# A nanobody interface with bacterial ribosome-binding factor A

Target, ribosome-binding factor A: MADRIGKPVSQRQLRVGEMIRQSLGMIFARNEAKVPNLETNTITVTEVKMSQDLKIAKAYVLPLGGKDSELVIKKLKECSFLIRKALSKKIIMKYLPKILFAKDDSFEYAEKIENLIKQTNK

Starting nanobody (VHH): QLQLVESGGGLVQAGGSLRLSCTASGSIIKQGWFRQGPGKEREFVAVINLLYDVTYYVDSVKGRFTISRDNAKNTLYLQMNSLKSEDTAVYYCAAFARTSKYYREYWGKGTRVTVSS

The predicted pose of the binder on its target:
């Protein structure tokens, strides 16, 4: 899988990304980060993509209840220090990456395309 | 296509018990209960995360409510004991499931629980 200008995603990026995804998933499921006014046990971490230098982890999330997802993303971004602190207790790394959060909208995009196809075919 | 069918709501006196059921028609990775009381926003109650084998409860129901599953029937239960008037709400079953390429949330229509004093 190519990164941006033909550069492939390394096996190290994939392995570190999956390790962080699993750790964040457990932290959220057990509400270990203690994000104020947010029930992280209802949030699913679907994927974590690492930058090539492994300094940035982009975590894709999907909160149960969908309509408030933008507020959830904003809250996670505001409280990323707490989440990173919880992650530091789960994995042994000398330097943890910066964690960015984004909404997983792959279902919404697939639904939009399917509805467009239905309109065309009637 | 995942469907969720809830049952078990009703009228009960304070201190009483009810058991809610939610039958799913497919594979799920987490399933749980939310509730919406009169004039309140919908709130999380309890969840079972099958991926990590974790259950979690909102503080106001800990010790009184128990979430469990019958995997053979693909049915989620919420045993509600020592019910209080503040537990009066419409209870919704929700699930996250993975289709071929993405995650999707599914919701039941809700079942009403009324706790009289």
């Amino acid at each position: 899988m190519a990164d941006r200008i033909g550069k492939p995603v390394s096996q190290r990026q994939l392995r570190v990304g999956e390790m962080i995804r699993q750790s964040l998933g457990m932290i959220f499921a057990r509400n270990e980060a203690k994000v104020p006014n947010l029930e992280t046990n209802t949030i699913t971490v679907t994927e974590v993509k690492m930058s090539q230098d492994l300094k940035i982890a982009k975590a894709y999330v999907l909160p149960l209840g969908g309509k408030d997802s933008e507020l959830v993303i904003k809250k996670l971004k505001e409280c990323s220090f707490l989440i990173r602190k919880a992650l530091s207790k789960k994995i042994i790394m000398k330097y943890l990456p910066k964690i960015l959060f984004a909404k997983d909208d792959s279902f919404e995009y697939a639904e939009k395309i399917e509805n467009l196809i239905k309109q065309t075919n009637k | 296509q995942l469907q969720l069918v809830e049952s078990g709501g009703g009228l009960v006196q304070a201190g009483g018990s009810l058991r809610l059921s939610c039958t799913a028609s497919g594979s799920i990775i987490k399933q749980g209960w939310f509730r919406q009381g009169p004039g309140k926003e919908r709130e999380f109650v309890a969840v079972i995360n099958l991926l990590y084998d974790v259950t979690y409860y909102v503080d106001s129901v800990k010790g009184r409510f128990t979430i469990s599953r019958d995997n053979a029937k693909n049915t989620l239960y919420l045993q509600m004991n020592s019910l209080k008037s503040e537990d009066t709400a419409v209870y919704y079953c929700a699930a996250f499931a993975r289709t071929s390429k993405y995650y999707r949330e599914y919701w039941g229509k809700g079942t009403r629980v009324t706790v009289s004093s």

The site centres on target strand residues T44, T46 and L62 and the loops carrying N41, T42, L64 and G65. The binder also reaches a helix bearing G25, M26, A29 and R30, and another bearing S106, F107 and A110. Numbering is sequential along each chain and follows no antibody scheme.

All structures and binding outcomes here are computational estimates, and none has been measured. Each design is compared with the working design, the best one up to that point.

## The loops and the neighbouring helix

E105D is predicted to weaken binding. Binder E105 lies against target L64 and hydrogen-bonds to the backbone of G65. Aspartate keeps the charge but is one carbon shorter, so it may fall short of this loop, although the variant cannot be placed reliably.

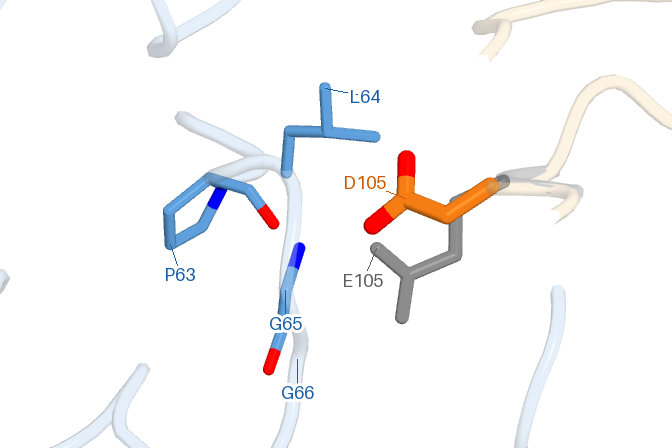
E105D, overlaid on the earlier design's pose beside target P63 to G66, with the old side chain gray, the new one orange and target residues blue. Each close-up shows one of several predicted models, with close polar atoms joined by dashes; the description keeps to bonds found in a majority of the models.

V47A is expected to reduce affinity sharply. The binder's valine rests against target N41, and with alanine the complex has no dependable model. The missing methyl groups may be needed to support that loop.

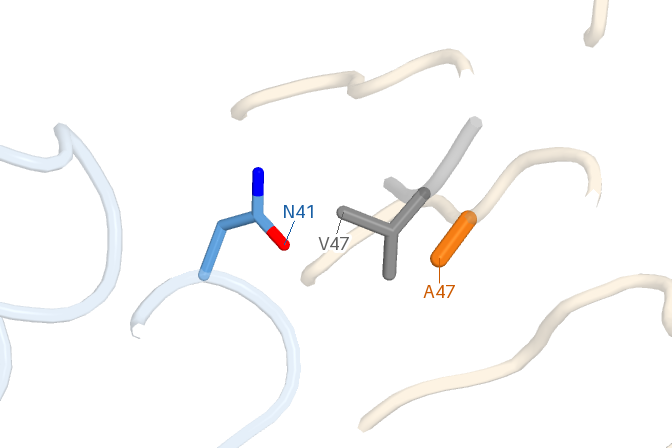
V47A beside target N41.

With N49P, predicted affinity is lower. Binder N49 only grazes target A29, so its contact explains little, and the variant's placement is uncertain. Proline might distort the binder's backbone here.

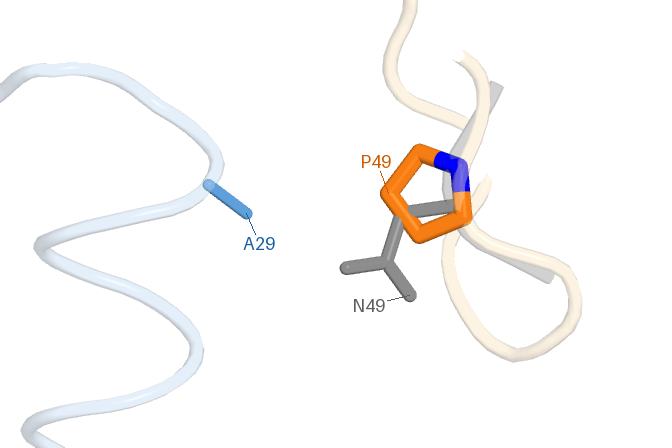
N49P near target A29.

The E105L design is predicted to bind much more weakly. Leucine could in principle pack against target L64, but its branched side chain has neither glutamate's reach nor a group that can hydrogen-bond to G65. With no trustworthy pose, this explanation is tentative.

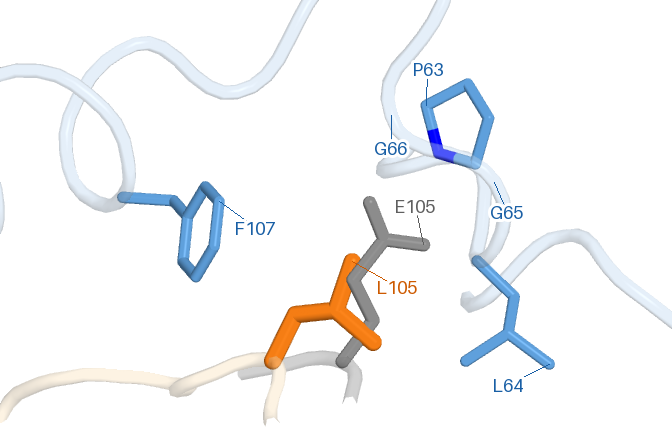
E105L with target P63 to G66 and F107.

Y52P/E105D lowers predicted affinity. It removes the binder ring that covers target G25 and M26 and again shortens residue 105, leaving the binding mode unresolved. Because E105D is unfavourable alone, the proline's share is unknown.

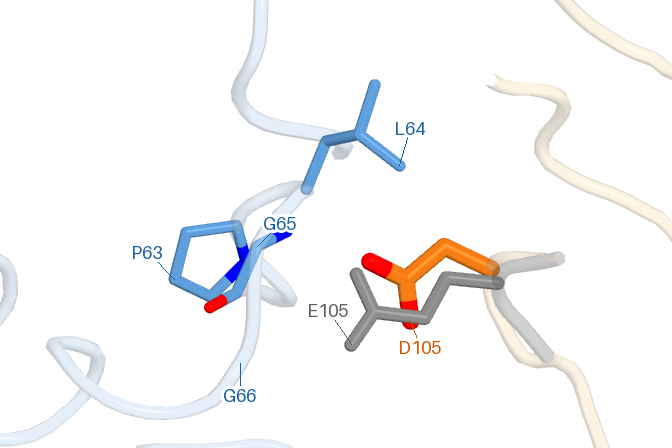
E105D from Y52P/E105D, overlaid on the earlier pose near target P63 to G66.

## The strands and the N41 loop

K30H is predicted to weaken binding greatly. Binder K30 hydrogen-bonds to target T44 and to the backbone of N41 and I43. A shorter, rigid histidine probably cannot meet these partners as a flexible chain does, though no reliable pose confirms this.

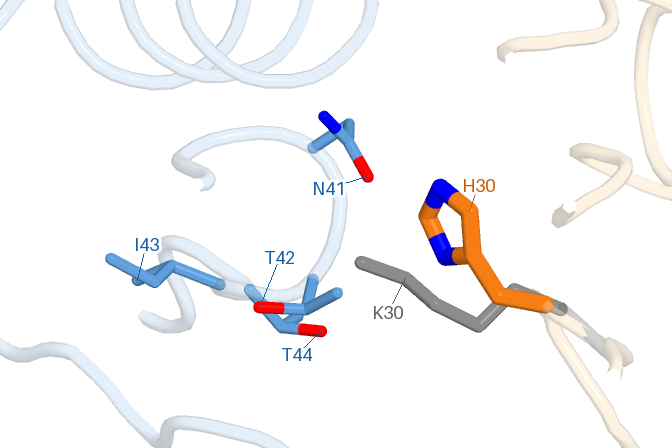
K30H, superimposed on the earlier pose beside target N41 to T44.

F96I is predicted to strengthen binding and becomes part of the working design. The binder's phenylalanine touches target T44 and L62, whereas isoleucine meets L62 and L64. A compact, branched hydrocarbon may fit these leucines better than a flat ring does.

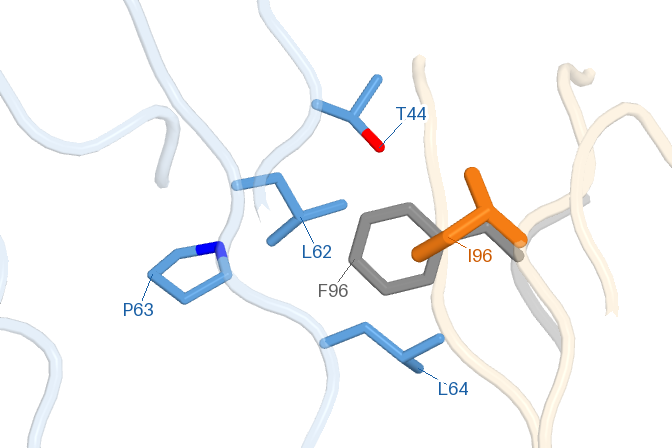
F96I among target T44, L62, P63 and L64.

On this background, V47A is expected to reduce affinity. Valine now only brushes target N41, and alanine has no lasting contact. Binder F44 also loses target N41, and binder Y56 its hydrogen bond to N31, while binder E105 gains contacts with G65 and G66. The valine may matter partly by positioning its neighbours.

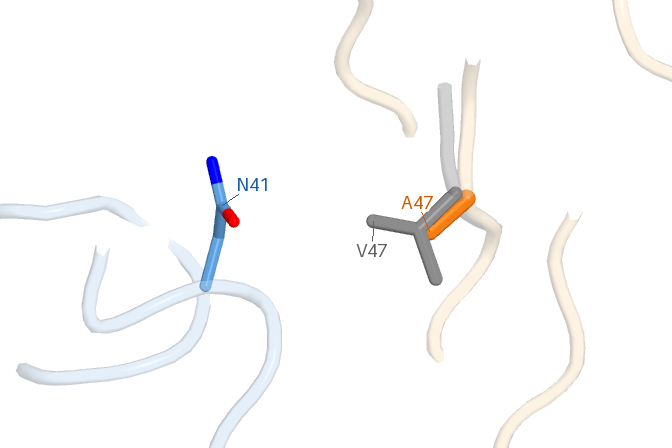
V47A in the F96I background, with target N41.

## Along the M26 helix

Y52F/Y102R is predicted to bind more weakly. Binder F52 keeps target G25 and M26 and adds Q22. On the other helix, binder R102 retains F107 and A110 but loses the tyrosine's contact with S106. Losing the ring at 102 is a plausible cause, but neither replacement is tested alone.

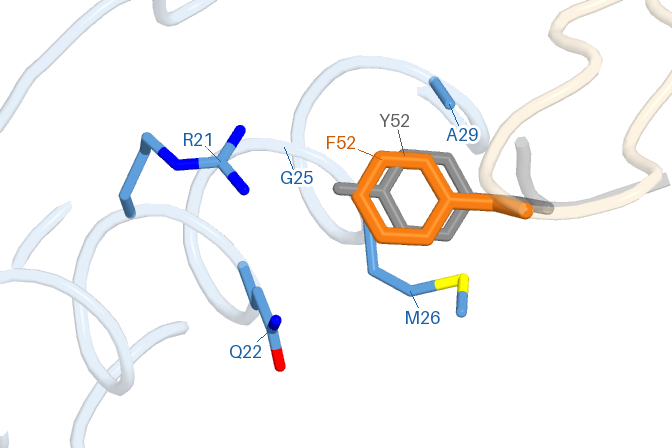
Y52F from Y52F/Y102R, with target Q22, G25 and M26.

Predicted affinity also falls with Y52N. Asparagine still touches target M26 but no longer covers G25. Glycine leaves a flat patch on a helix, which a broad ring probably fills better than a small polar amide.

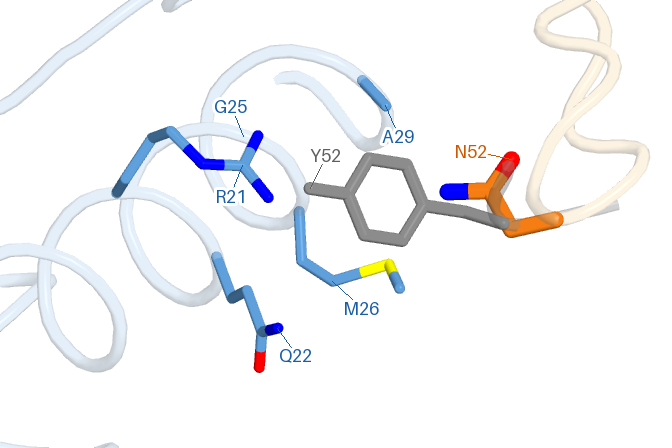
Y52N beside target G25 and M26.

Y56H/I96L is expected to reduce affinity. Binder H56 stays against target N41 and hydrogen-bonds to it, but gives up the tyrosine's packing and hydrogen bond with N31. Binder L96 keeps target L62 and trades L64 for T44, while binder K30 picks up L64. Either replacement could be responsible.

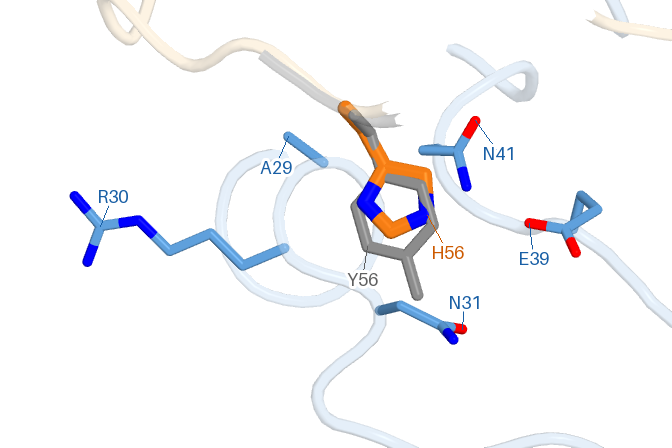
Y56H from Y56H/I96L, with target R30, N31, E39 and N41.

For Y52R/Y103T, predicted affinity is far lower. The binder loses the rings that lie on target G25 and M26 and on T46, respectively, and no clear binding mode emerges. Arginine may also be repelled by nearby target R21, but the effects cannot be separated.

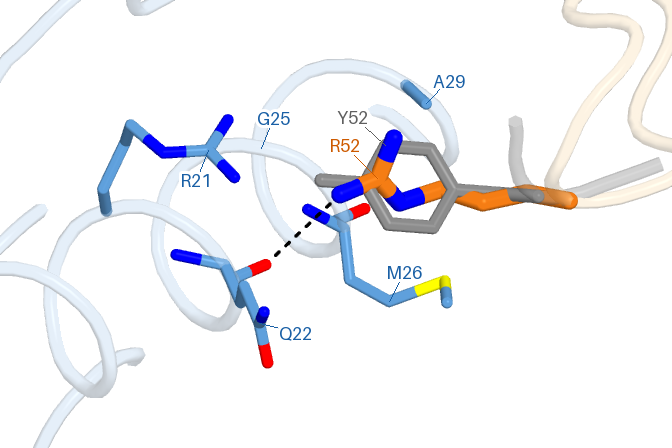
Y52R from Y52R/Y103T, near target R21, G25 and M26.

L51E is expected to enhance affinity and joins F96I in the working design. The leucine has no consistent partner, whereas glutamate forms a salt bridge with target R21. Neighbouring binder Y52 also gains contact with target Q22. Pairing opposite charges at a previously idle position likely explains the gain.

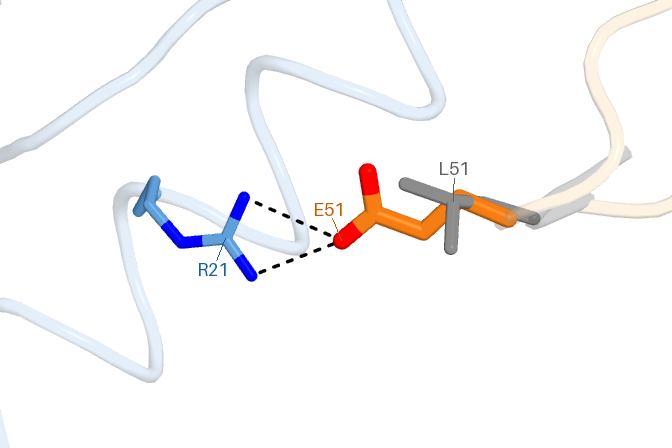
L51E with target R21.

## Around L62 and L64

The reversion I96F is predicted to weaken binding. In this working design, binder I96 rests on target L64, while phenylalanine touches T44, L62, P63 and L64. The wider contact does not explain the result; the ring may simply fit less comfortably.

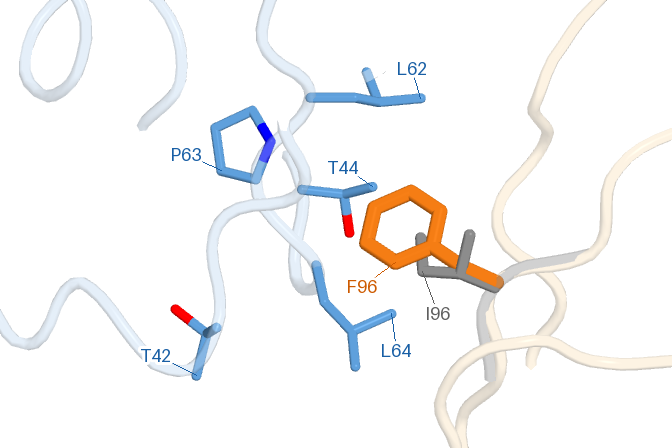
I96F among target T44, L62, P63 and L64.

I96P likewise lowers predicted affinity. Proline keeps target L64, and binder K30 and Y52 gain hydrogen bonds to the target backbone at I43 and Q22. However, binder F44 loses target N41, and binder Y56 loses N31. Proline's constrained backbone may shift how the whole binder sits.

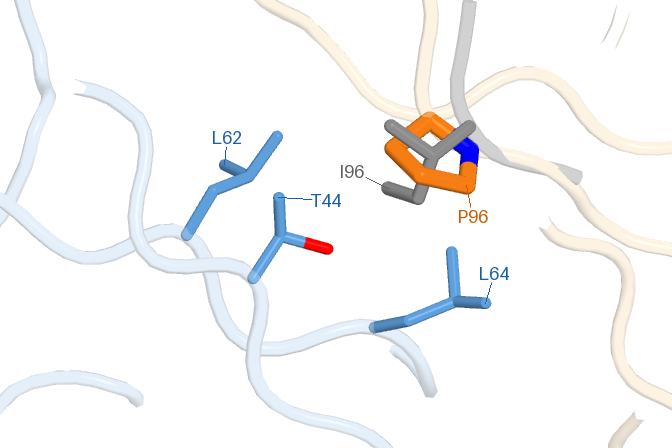
I96P with target T44, L62 and L64.

K30Q/Y52F is predicted to bind more tightly, and both replacements are carried forward. Binder Q30 preserves the lysine's hydrogen bonds to target T44 and the N41 backbone, and adds packing against T42 and L64. Binder F52 covers target Q22, G25 and M26 as tyrosine does, suggesting that the hydroxyl is dispensable.

Elsewhere, binder V47 gains target T42 and binder N49 settles against A29, while binder F44 loses N41. Binder Y56 leaves target N31 and hydrogen-bonds to E39. A flexible, neutral amide may suit the site around position 30, but neither replacement can be credited alone.

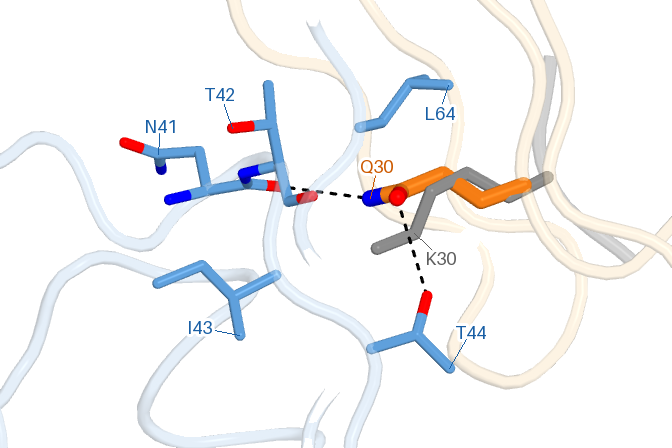
K30Q from K30Q/Y52F, with target N41 to T44 and L64.

E105M leaves predicted affinity about the same, so the working design keeps glutamate. Methionine gives up the hydrogen bonds to the target backbone at G65 and G66 but lies against L64 and G65. Binder Y103 gains target T44 as binder I96 loses it, and binder V47 loses T42. Length and flexibility may matter more here than charge, although aspartate and leucine are tested only in the starting background.

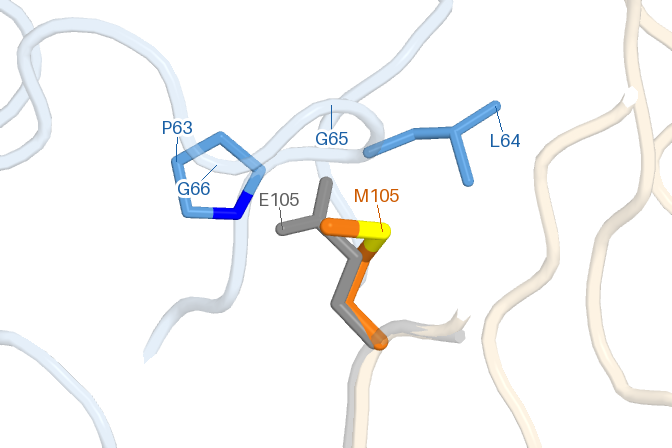
E105M beside target P63 to G66.

## The whole interface

The best design is K30Q/L51E/Y52F/F96I. It is predicted to bind far more tightly than the starting nanobody, and its interface is modelled with confidence.

Final sequence: QLQLVESGGGLVQAGGSLRLSCTASGSIIQQGWFRQGPGKEREFVAVINLEFDVTYYVDSVKGRFTISRDNAKNTLYLQMNSLKSEDTAVYYCAAIARTSKYYREYWGKGTRVTVSS

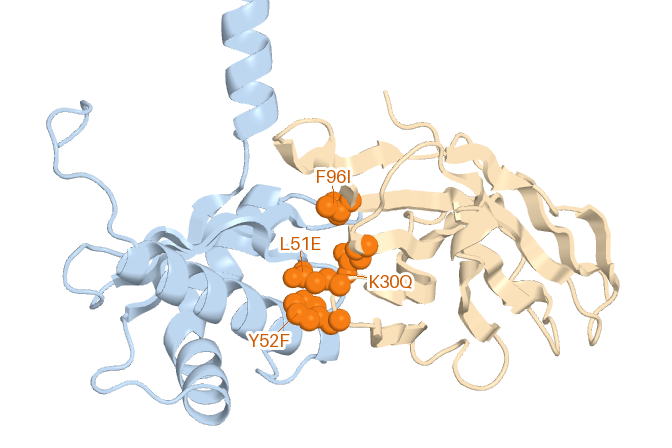
The final complex, with the target pale blue, the binder pale orange and the side chains changed from the start as orange spheres.

At the centre, the predictions favor isoleucine at binder position 96, against target L62 and L64, and a flexible hydrogen-bonding side chain at 30, facing target T44 and the N41 backbone. Along the M26 helix, they favor glutamate at binder 51 to pair with target R21, and an aromatic ring at 52 over G25 and M26.

By the target loops, the preferred binder residues are valine at 47 and a long, unbranched glutamate or methionine at 105. Binder Y56, Y102 and Y103 seem worth keeping, though the evidence comes only from paired replacements. Binder F34, F44, V54, A94, R104 and W107 also contact the target but are untested.

The predictions argue against shrinking binder 47 or 52, histidine at 30, phenylalanine at 96, aspartate or leucine at 105, and proline at 49 or 96.